# Edits to a minibinder against a cyanobacterial TPR repeat-containing protein

The target was a TPR repeat-containing protein from Cyanobacteriota.

Target sequence: MDSLFIDSLLEDLKNPEQTVRDQATRKIWHIWFQQKGVHGLSMIERSQKLMDSGEIAEAEALLTELINDQPDFAEAWNRRAFLYYTTGEYSKSLRDCRMVIQINPVHFGALHGLGLCYVAMGEYVEAIRAFHRALEIQPYSQVNQKLILECTFRLN

Starting binder sequence: MERARELAEEIESSEDIEEVRELLREIIEEFIDFFMENGGKISEDDIPELRVLIWPAYWSINSGNPEVLKKIAREMLRRIEEVFE

This is the structural model for those sequences.
Amino acid sequence: MDSLFIDSLLEDLKNPEQTVRDQATRKIWHIWFQQKGVHGLSMIERSQKLMDSGEIAEAEALLTELINDQPDFAEAWNRRAFLYYTTGEYSKSLRDCRMVIQINPVHFGALHGLGLCYVAMGEYVEAIRAFHRALEIQPYSQVNQKLILECTFRLN
Amino acid sequence: MERARELAEEIESSEDIEEVRELLREIIEEFIDFFMENGGKISEDDIPELRVLIWPAYWSINSGNPEVLKKIAREMLRRIEEVFE
Repeated sequence: MDSLFIDSLLEDLKNPEQTVRDQATRKIWHIWFQQKGVHGLSMIERSQKLMDSGEIAEAEALLTELINDQPDFAEAWNRRAFLYYTTGEYSKSLRDCRMVIQINPVHFGALHGLGLCYVAMGEYVEAIRAFHRALEIQPYSQVNQKLILECTFRLN
Repeated sequence: MERARELAEEIESSEDIEEVRELLREIIEEFIDFFMENGGKISEDDIPELRVLIWPAYWSINSGNPEVLKKIAREMLRRIEEVFE
């Protein structure tokens, strides 16, 4: 992936025009979802179908095998982090979010997910830090701004 | 809550992906505002289930498929209604 192209899209996330930001967001997600081509995308889609049908153990096994085969596929880690979040396994979810961020330090989706894991664990200071890191990349994100306000309220 | 229902009805009738995306953004904001206003009234068992929807909503706002966006909006409204019957 051309890092200069990604850097241009990341800069567009800070544009005052919402349509420019939304287009940049869609292009960034498209690039990240297709990091490993059509095969990687199809495996992610299979895992989601298994989760949707309630076959959680099968989805976990699929994503774990995908991670073992392709440990630099950030979206595979991201999807397993979400799976662990839905099952209440927040420590496992948090560790997988950290792997996404290690692979891709500007992955604002995983920073958001990391913050949600900390919220679920009652760690509101750490949650605020994660959401702020996401806001450094997406400063206009109302979702992350409101989540920081909620965490701040809970600390009082 | 009433506003979230109205937004969900508008999103179902829309064929314009940009309009659908903006409506979902508003529904997500209403969803978070709901937690801020009602966090003390919501059972601790319900809080994690409701928050799980923020994560896929955050992902899906970027989708070019309006049916994906509408599905998430329906689920968010359904979950709020289940908490308050």

All structures and effects on binding described here came from computation rather than measurement.

(1) Given N62L, binding was expected to be weaker than that of the starting design. In helix 3 of the binder, Asn62 had rested against the target's Thr25, Arg26 and Trp29. The mutant could not be positioned reliably, so its contacts were unknown, although this partly polar patch may suit an amide better than a hydrophobic leucine. The starting design was kept.

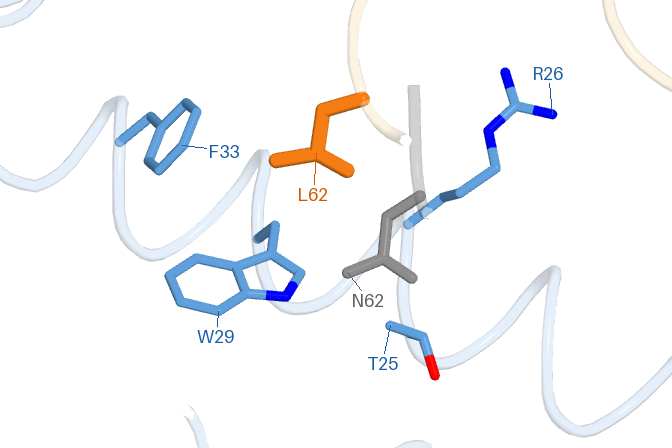
The N62L edit with target Thr25, Arg26, Trp29 and Phe33, showing the old side chain in gray, the new one in orange and target residues in blue. Throughout, dashed lines are the polar contacts of just the one model drawn; the text counts only contacts that most of the models share.

(2) In simulations of the complex, the R21W mutant was predicted to bind less favorably than the starting design. Arg21, in binder helix 2, had lain against target Arg26 despite their shared positive charge. Tryptophan removed that pairing but yielded no dependable structure. Its rigid ring may have fitted poorly where a flexible chain had sat, and the edit was dropped.

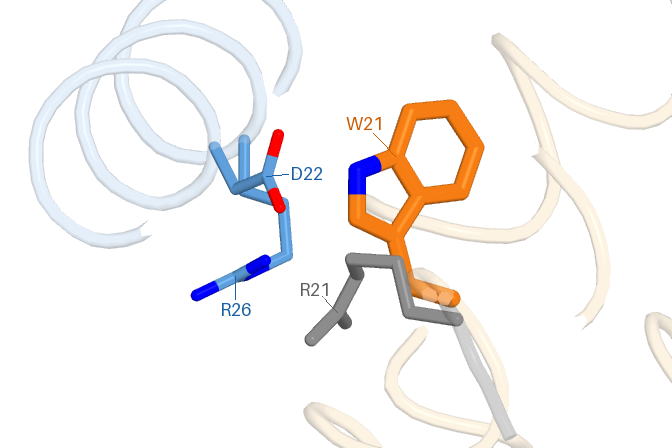
The R21W edit with target Asp22 and Arg26.

(3) The I28F mutant's affinity was estimated to be lower than that of the starting design. Ile28 of binder helix 2 had made a hydrophobic contact with target Val143. Phenylalanine is also hydrophobic, which suggested a problem of size or shape, but its placement was too uncertain to confirm this. Ile28 was retained.

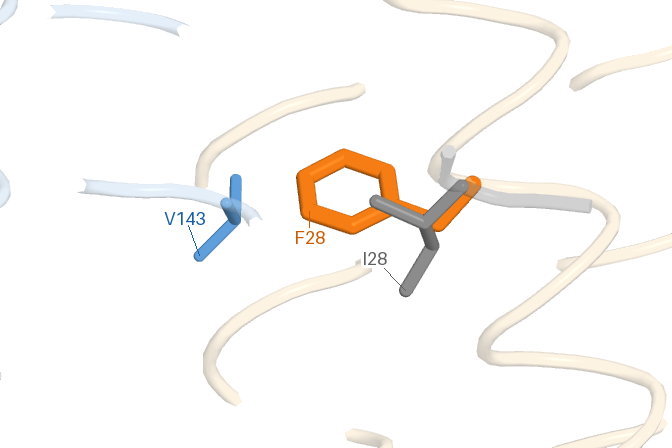
The I28F edit with target Val143.

(4) With E22S, predicted binding was essentially unaltered. Glu22 of binder helix 2 had formed a hydrogen bond with target Gln18, whereas the shorter serine made no lasting contact with the target. That bond therefore appeared to contribute little, and the starting design remained the best so far.

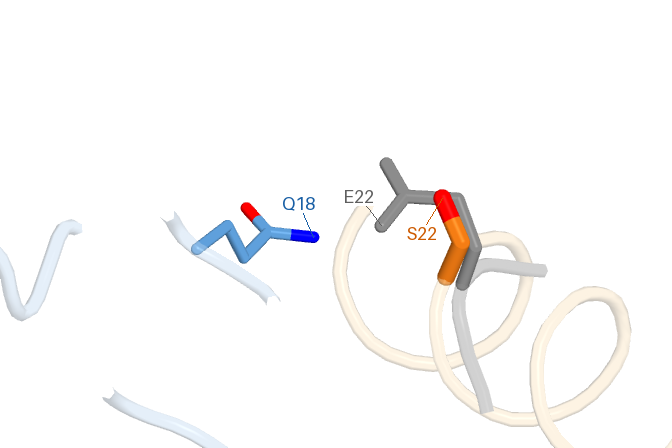
The E22S edit with target Gln18.

(5) In the modelled complex, the V68R mutant was predicted to bind more favorably than the starting design. Val68, in binder helix 4, had made no stable contact with the target, but the long, positively charged arginine reached target Asp52 and formed a salt bridge. Elsewhere, binder Arg51 gained a backbone hydrogen bond to target Tyr85, binder Trp55 met target His112, and binder Glu18 no longer lay near the like charge of target Asp22. The new salt bridge was the most direct explanation, and V68R was carried forward.

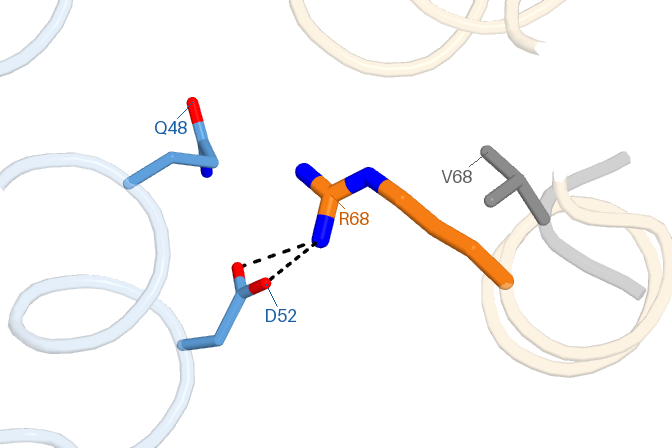
The V68R edit with target Gln48 and Asp52.

(6) The P48L mutant's estimated affinity was higher than that of the best design so far. Pro48 of binder helix 3 had only grazed target Tyr90, while leucine settled against both Tyr90 and Ala120. Fuller hydrophobic contact probably helped, and leucine also tends to suit a helix better than proline. Among other shifts, binder Ile47 and Trp59 gained contact with target Arg154 and Gln48, respectively, while binder Val52 and Ile54 parted from target Thr86 and Leu147. P48L was kept alongside V68R.

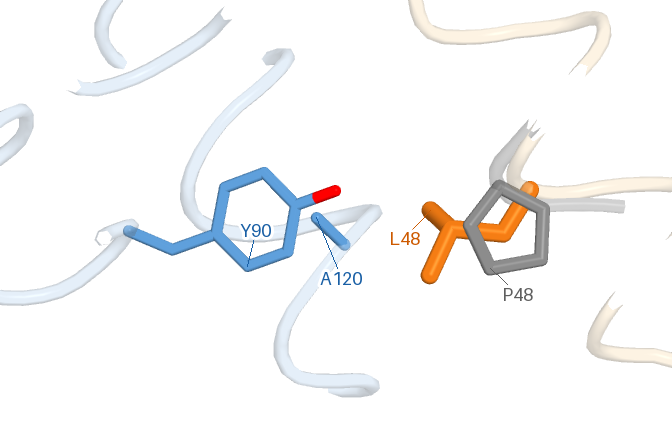
The P48L edit with target Tyr90 and Ala120.

(7) Given W59I, binding was expected to stay about the same. Trp59 of binder helix 3 had lain against target Phe33, Gln48 and Arg79, and isoleucine instead contacted target Trp29. Binder Val52 regained target Thr86, while binder Arg51 lost its backbone hydrogen bond. The gains and losses may have balanced, suggesting that a large aromatic ring was not essential here. The edit was not adopted.

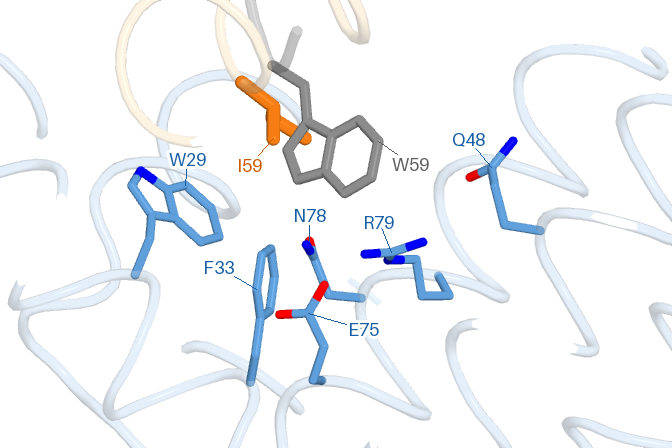
The W59I edit with target Trp29, Phe33, Gln48, Glu75, Asn78 and Arg79.

(8) In simulations, the E44R mutant was computed to bind less favorably than the best design so far. Glu44 of binder helix 3 had formed a salt bridge with target Arg154. Arginine could not replace it and only brushed target Ala120, Met121, Gly122 and Tyr124. Binder Ile47 also lost contact with target Arg154, and binder Arg51 lost its backbone hydrogen bond. Removal of the charge pair was the likely cause, and Glu44 was retained.

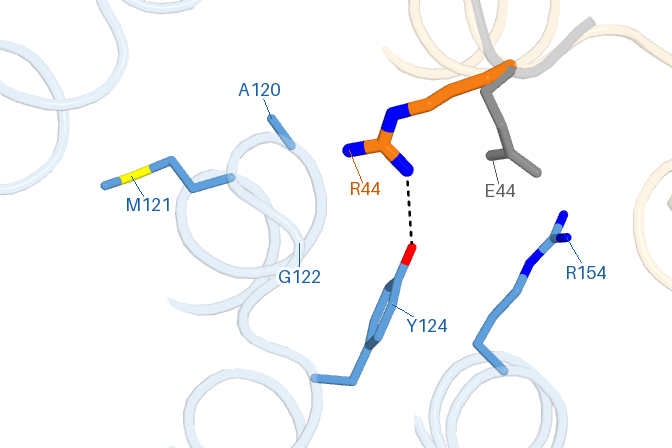
The E44R edit with target Ala120, Met121, Gly122, Tyr124 and Arg154.

(9) The E18M mutant's affinity was estimated to be close to that of the best design so far. Glu18 of binder helix 2 had formed a salt bridge with target Arg26 while sitting near the negative charge of target Asp22. Methionine made no persistent contact, so an attraction and a repulsion disappeared together and may have cancelled. The edit was set aside.

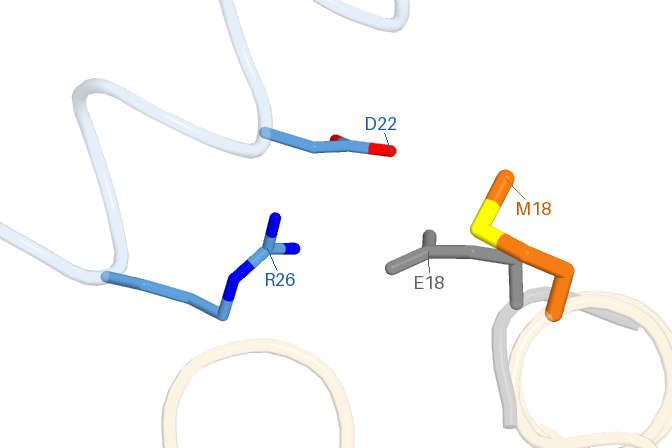
The E18M edit with target Asp22 and Arg26.

(10) With E44L, binding was predicted to be greatly diminished. Leucine could not form the salt bridge that binder Glu44 had made with target Arg154, and no trustworthy arrangement emerged for the mutant. Since both a positive and a neutral replacement fared worse, the negative charge itself appeared to matter. The contacts did not explain why this loss was so large. Glu44 again stayed.

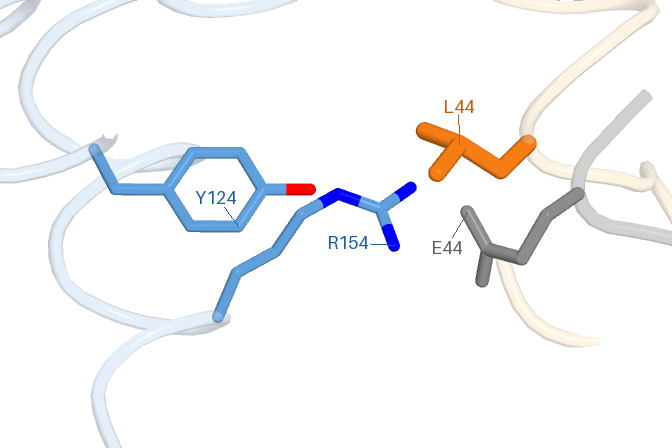
The E44L edit with target Tyr124 and Arg154.

(11) In the simulated complex, the E22D mutant was predicted to bind about as favorably as the best design so far. Like the binder's original glutamate, the shorter aspartate formed a hydrogen bond with target Gln18 and lay near the like charge of the target's own Asp22. Together with E22S, this suggested a position tolerant of small polar replacements. The edit was not carried forward.

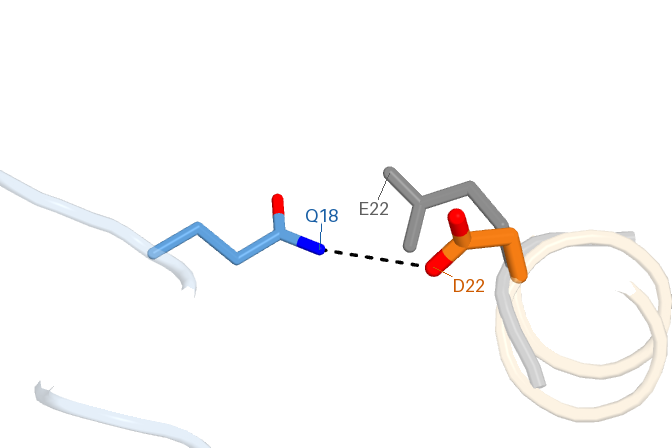
The binder's E22D edit with target Gln18.

(12) The affinity of the double mutant M36I and V52T was estimated to be higher than that of the best design so far. In binder helix 2, Ile36 lay against target Leu149 and Glu150, as methionine had. In helix 3, Thr52 only lightly touched target Tyr85, against which valine had packed. Binder Tyr58 gained a hydrogen bond to target Ser141, while binder Ile47, Ile54 and Trp59 lost some packing. These contacts offered no clear explanation, and neither edit was tested alone, so neither could be credited. Both were kept.

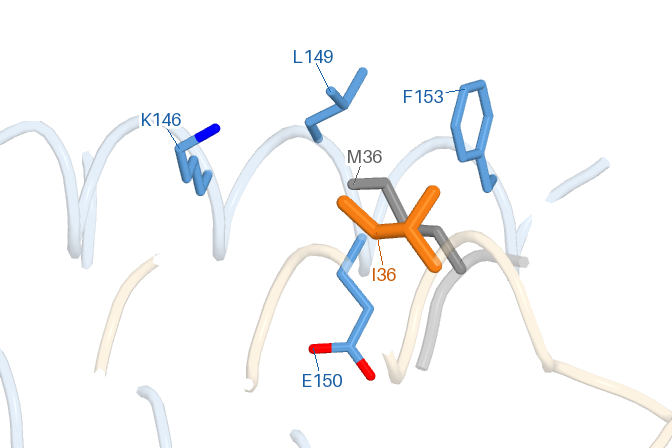
The M36I edit with target Lys146, Leu149, Glu150 and Phe153.

(13) Given E29I, binding was expected to improve. Glu29 of binder helix 2 had rested against target Gln142 and Lys146 without forming a salt bridge. Isoleucine preserved those contacts and added target Val143, plausibly extending the hydrophobic patch formed by binder Ile28 and Ile32. Binder Asn62 also gained a hydrogen bond to target Asp22, and binder Ile54 regained target Leu116, while binder Glu22 lost its bond to target Gln18. E29I was carried forward.

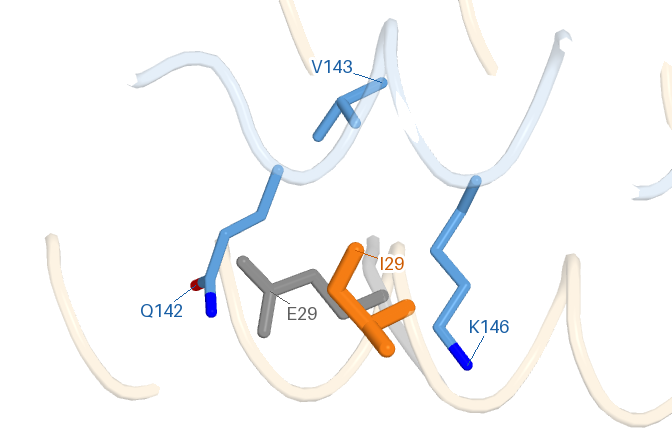
The E29I edit with target Gln142, Val143 and Lys146.

(14) In simulations, the I47V mutant was predicted to bind less favorably than the best design so far. At this position in binder helix 3, both side chains made only glancing contact with target Glu150 and Arg154, so the local contacts did not explain the result. The effect may have been indirect: hydrogen bonds from binder Arg51, Tyr58 and Asn62 to target Tyr85, Ser141 and Asp22, respectively, were lost, although that of binder Glu22 returned. Ile47 was retained.

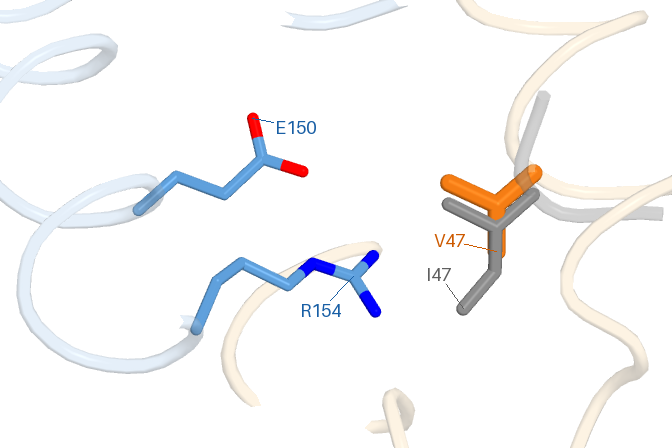
The I47V edit with target Glu150 and Arg154.

(15) The mutant combining I47R and S63M, both in binder helix 3, had an estimated affinity far below that of the best design so far. Whereas Ile47 had only skimmed target Arg154, Arg47 pressed against it and brought like charges together. Met63 contacted target Trp29, as serine had. Binder Arg51 also lost contact with target Leu116, and binder Tyr58 lost its bond to target Ser141. Repulsion was a plausible contributor, but the effects of the two edits could not be separated. Neither was kept.

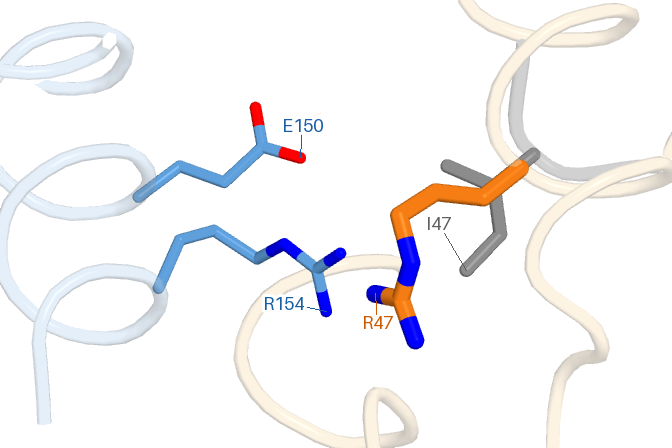
The I47R edit with target Glu150 and Arg154.

(16) With Y58Q, predicted binding was diminished. Tyr58 of binder helix 3 had lain against target His112 and Val143 and formed hydrogen bonds with target Gln138 and Ser141. Glutamine kept the packing partners but neither bond, and binder Ile54, Trp55 and Asn62 also lost contacts. The tyrosine ring probably supplied both bulk and the reach needed to position a polar group. The edit was discarded.

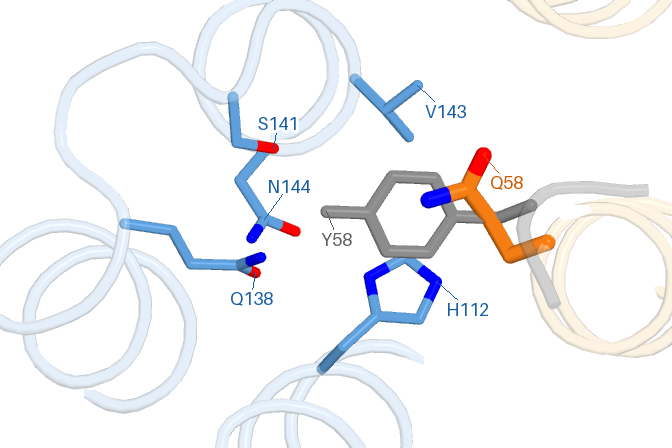
The Y58Q edit with target His112, Gln138, Ser141, Val143 and Asn144.

The best design overall was mutant 13, which carried E29I, M36I, P48L, V52T and V68R. It was predicted to bind far better than the starting design, and its interface was modelled with confidence.

Final binder sequence: MERARELAEEIESSEDIEEVRELLREIIIEFIDFFIENGGKISEDDILELRTLIWPAYWSINSGNPERLKKIAREMLRRIEEVFE

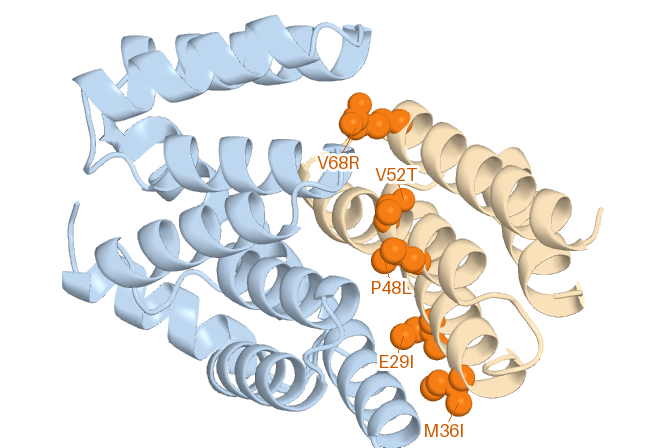
The whole final complex, with the target in pale blue, the binder in pale orange and side chains that differ from the start as orange spheres.

Overall, the predictions favored a binder with aliphatic side chains along helix 2, where Ile28, Ile29, Ile32 and Ile36 covered the target surface around Val143, Lys146 and Leu149. On binder helix 3, they favored leucine at 48 against target Tyr90 and Ala120, tyrosine at 58 bonded to target Gln138 and Ser141, and asparagine at 62 beside target Asp22 and Arg26. Binder Trp55 packed broadly around target Phe82, Tyr85 and Leu116, but was never varied. The preferred charges were negative at binder position 44, facing target Arg154, and positive at 68, facing target Asp52. Salt bridges from binder Arg25, Asp33 and Arg51 to target Asp22, Lys146 and Glu150 were present but untested, and binder Ile36 and Thr52 were supported only as a pair.

Binder positions 18, 22 and 59 tolerated the replacements tried, without predicted gain. The predictions disfavored bulky aromatics at binder positions 21 and 28, loss of the acid at 44, valine at 47, glutamine at 58, leucine at 62, and the combination of arginine at 47 with methionine at 63.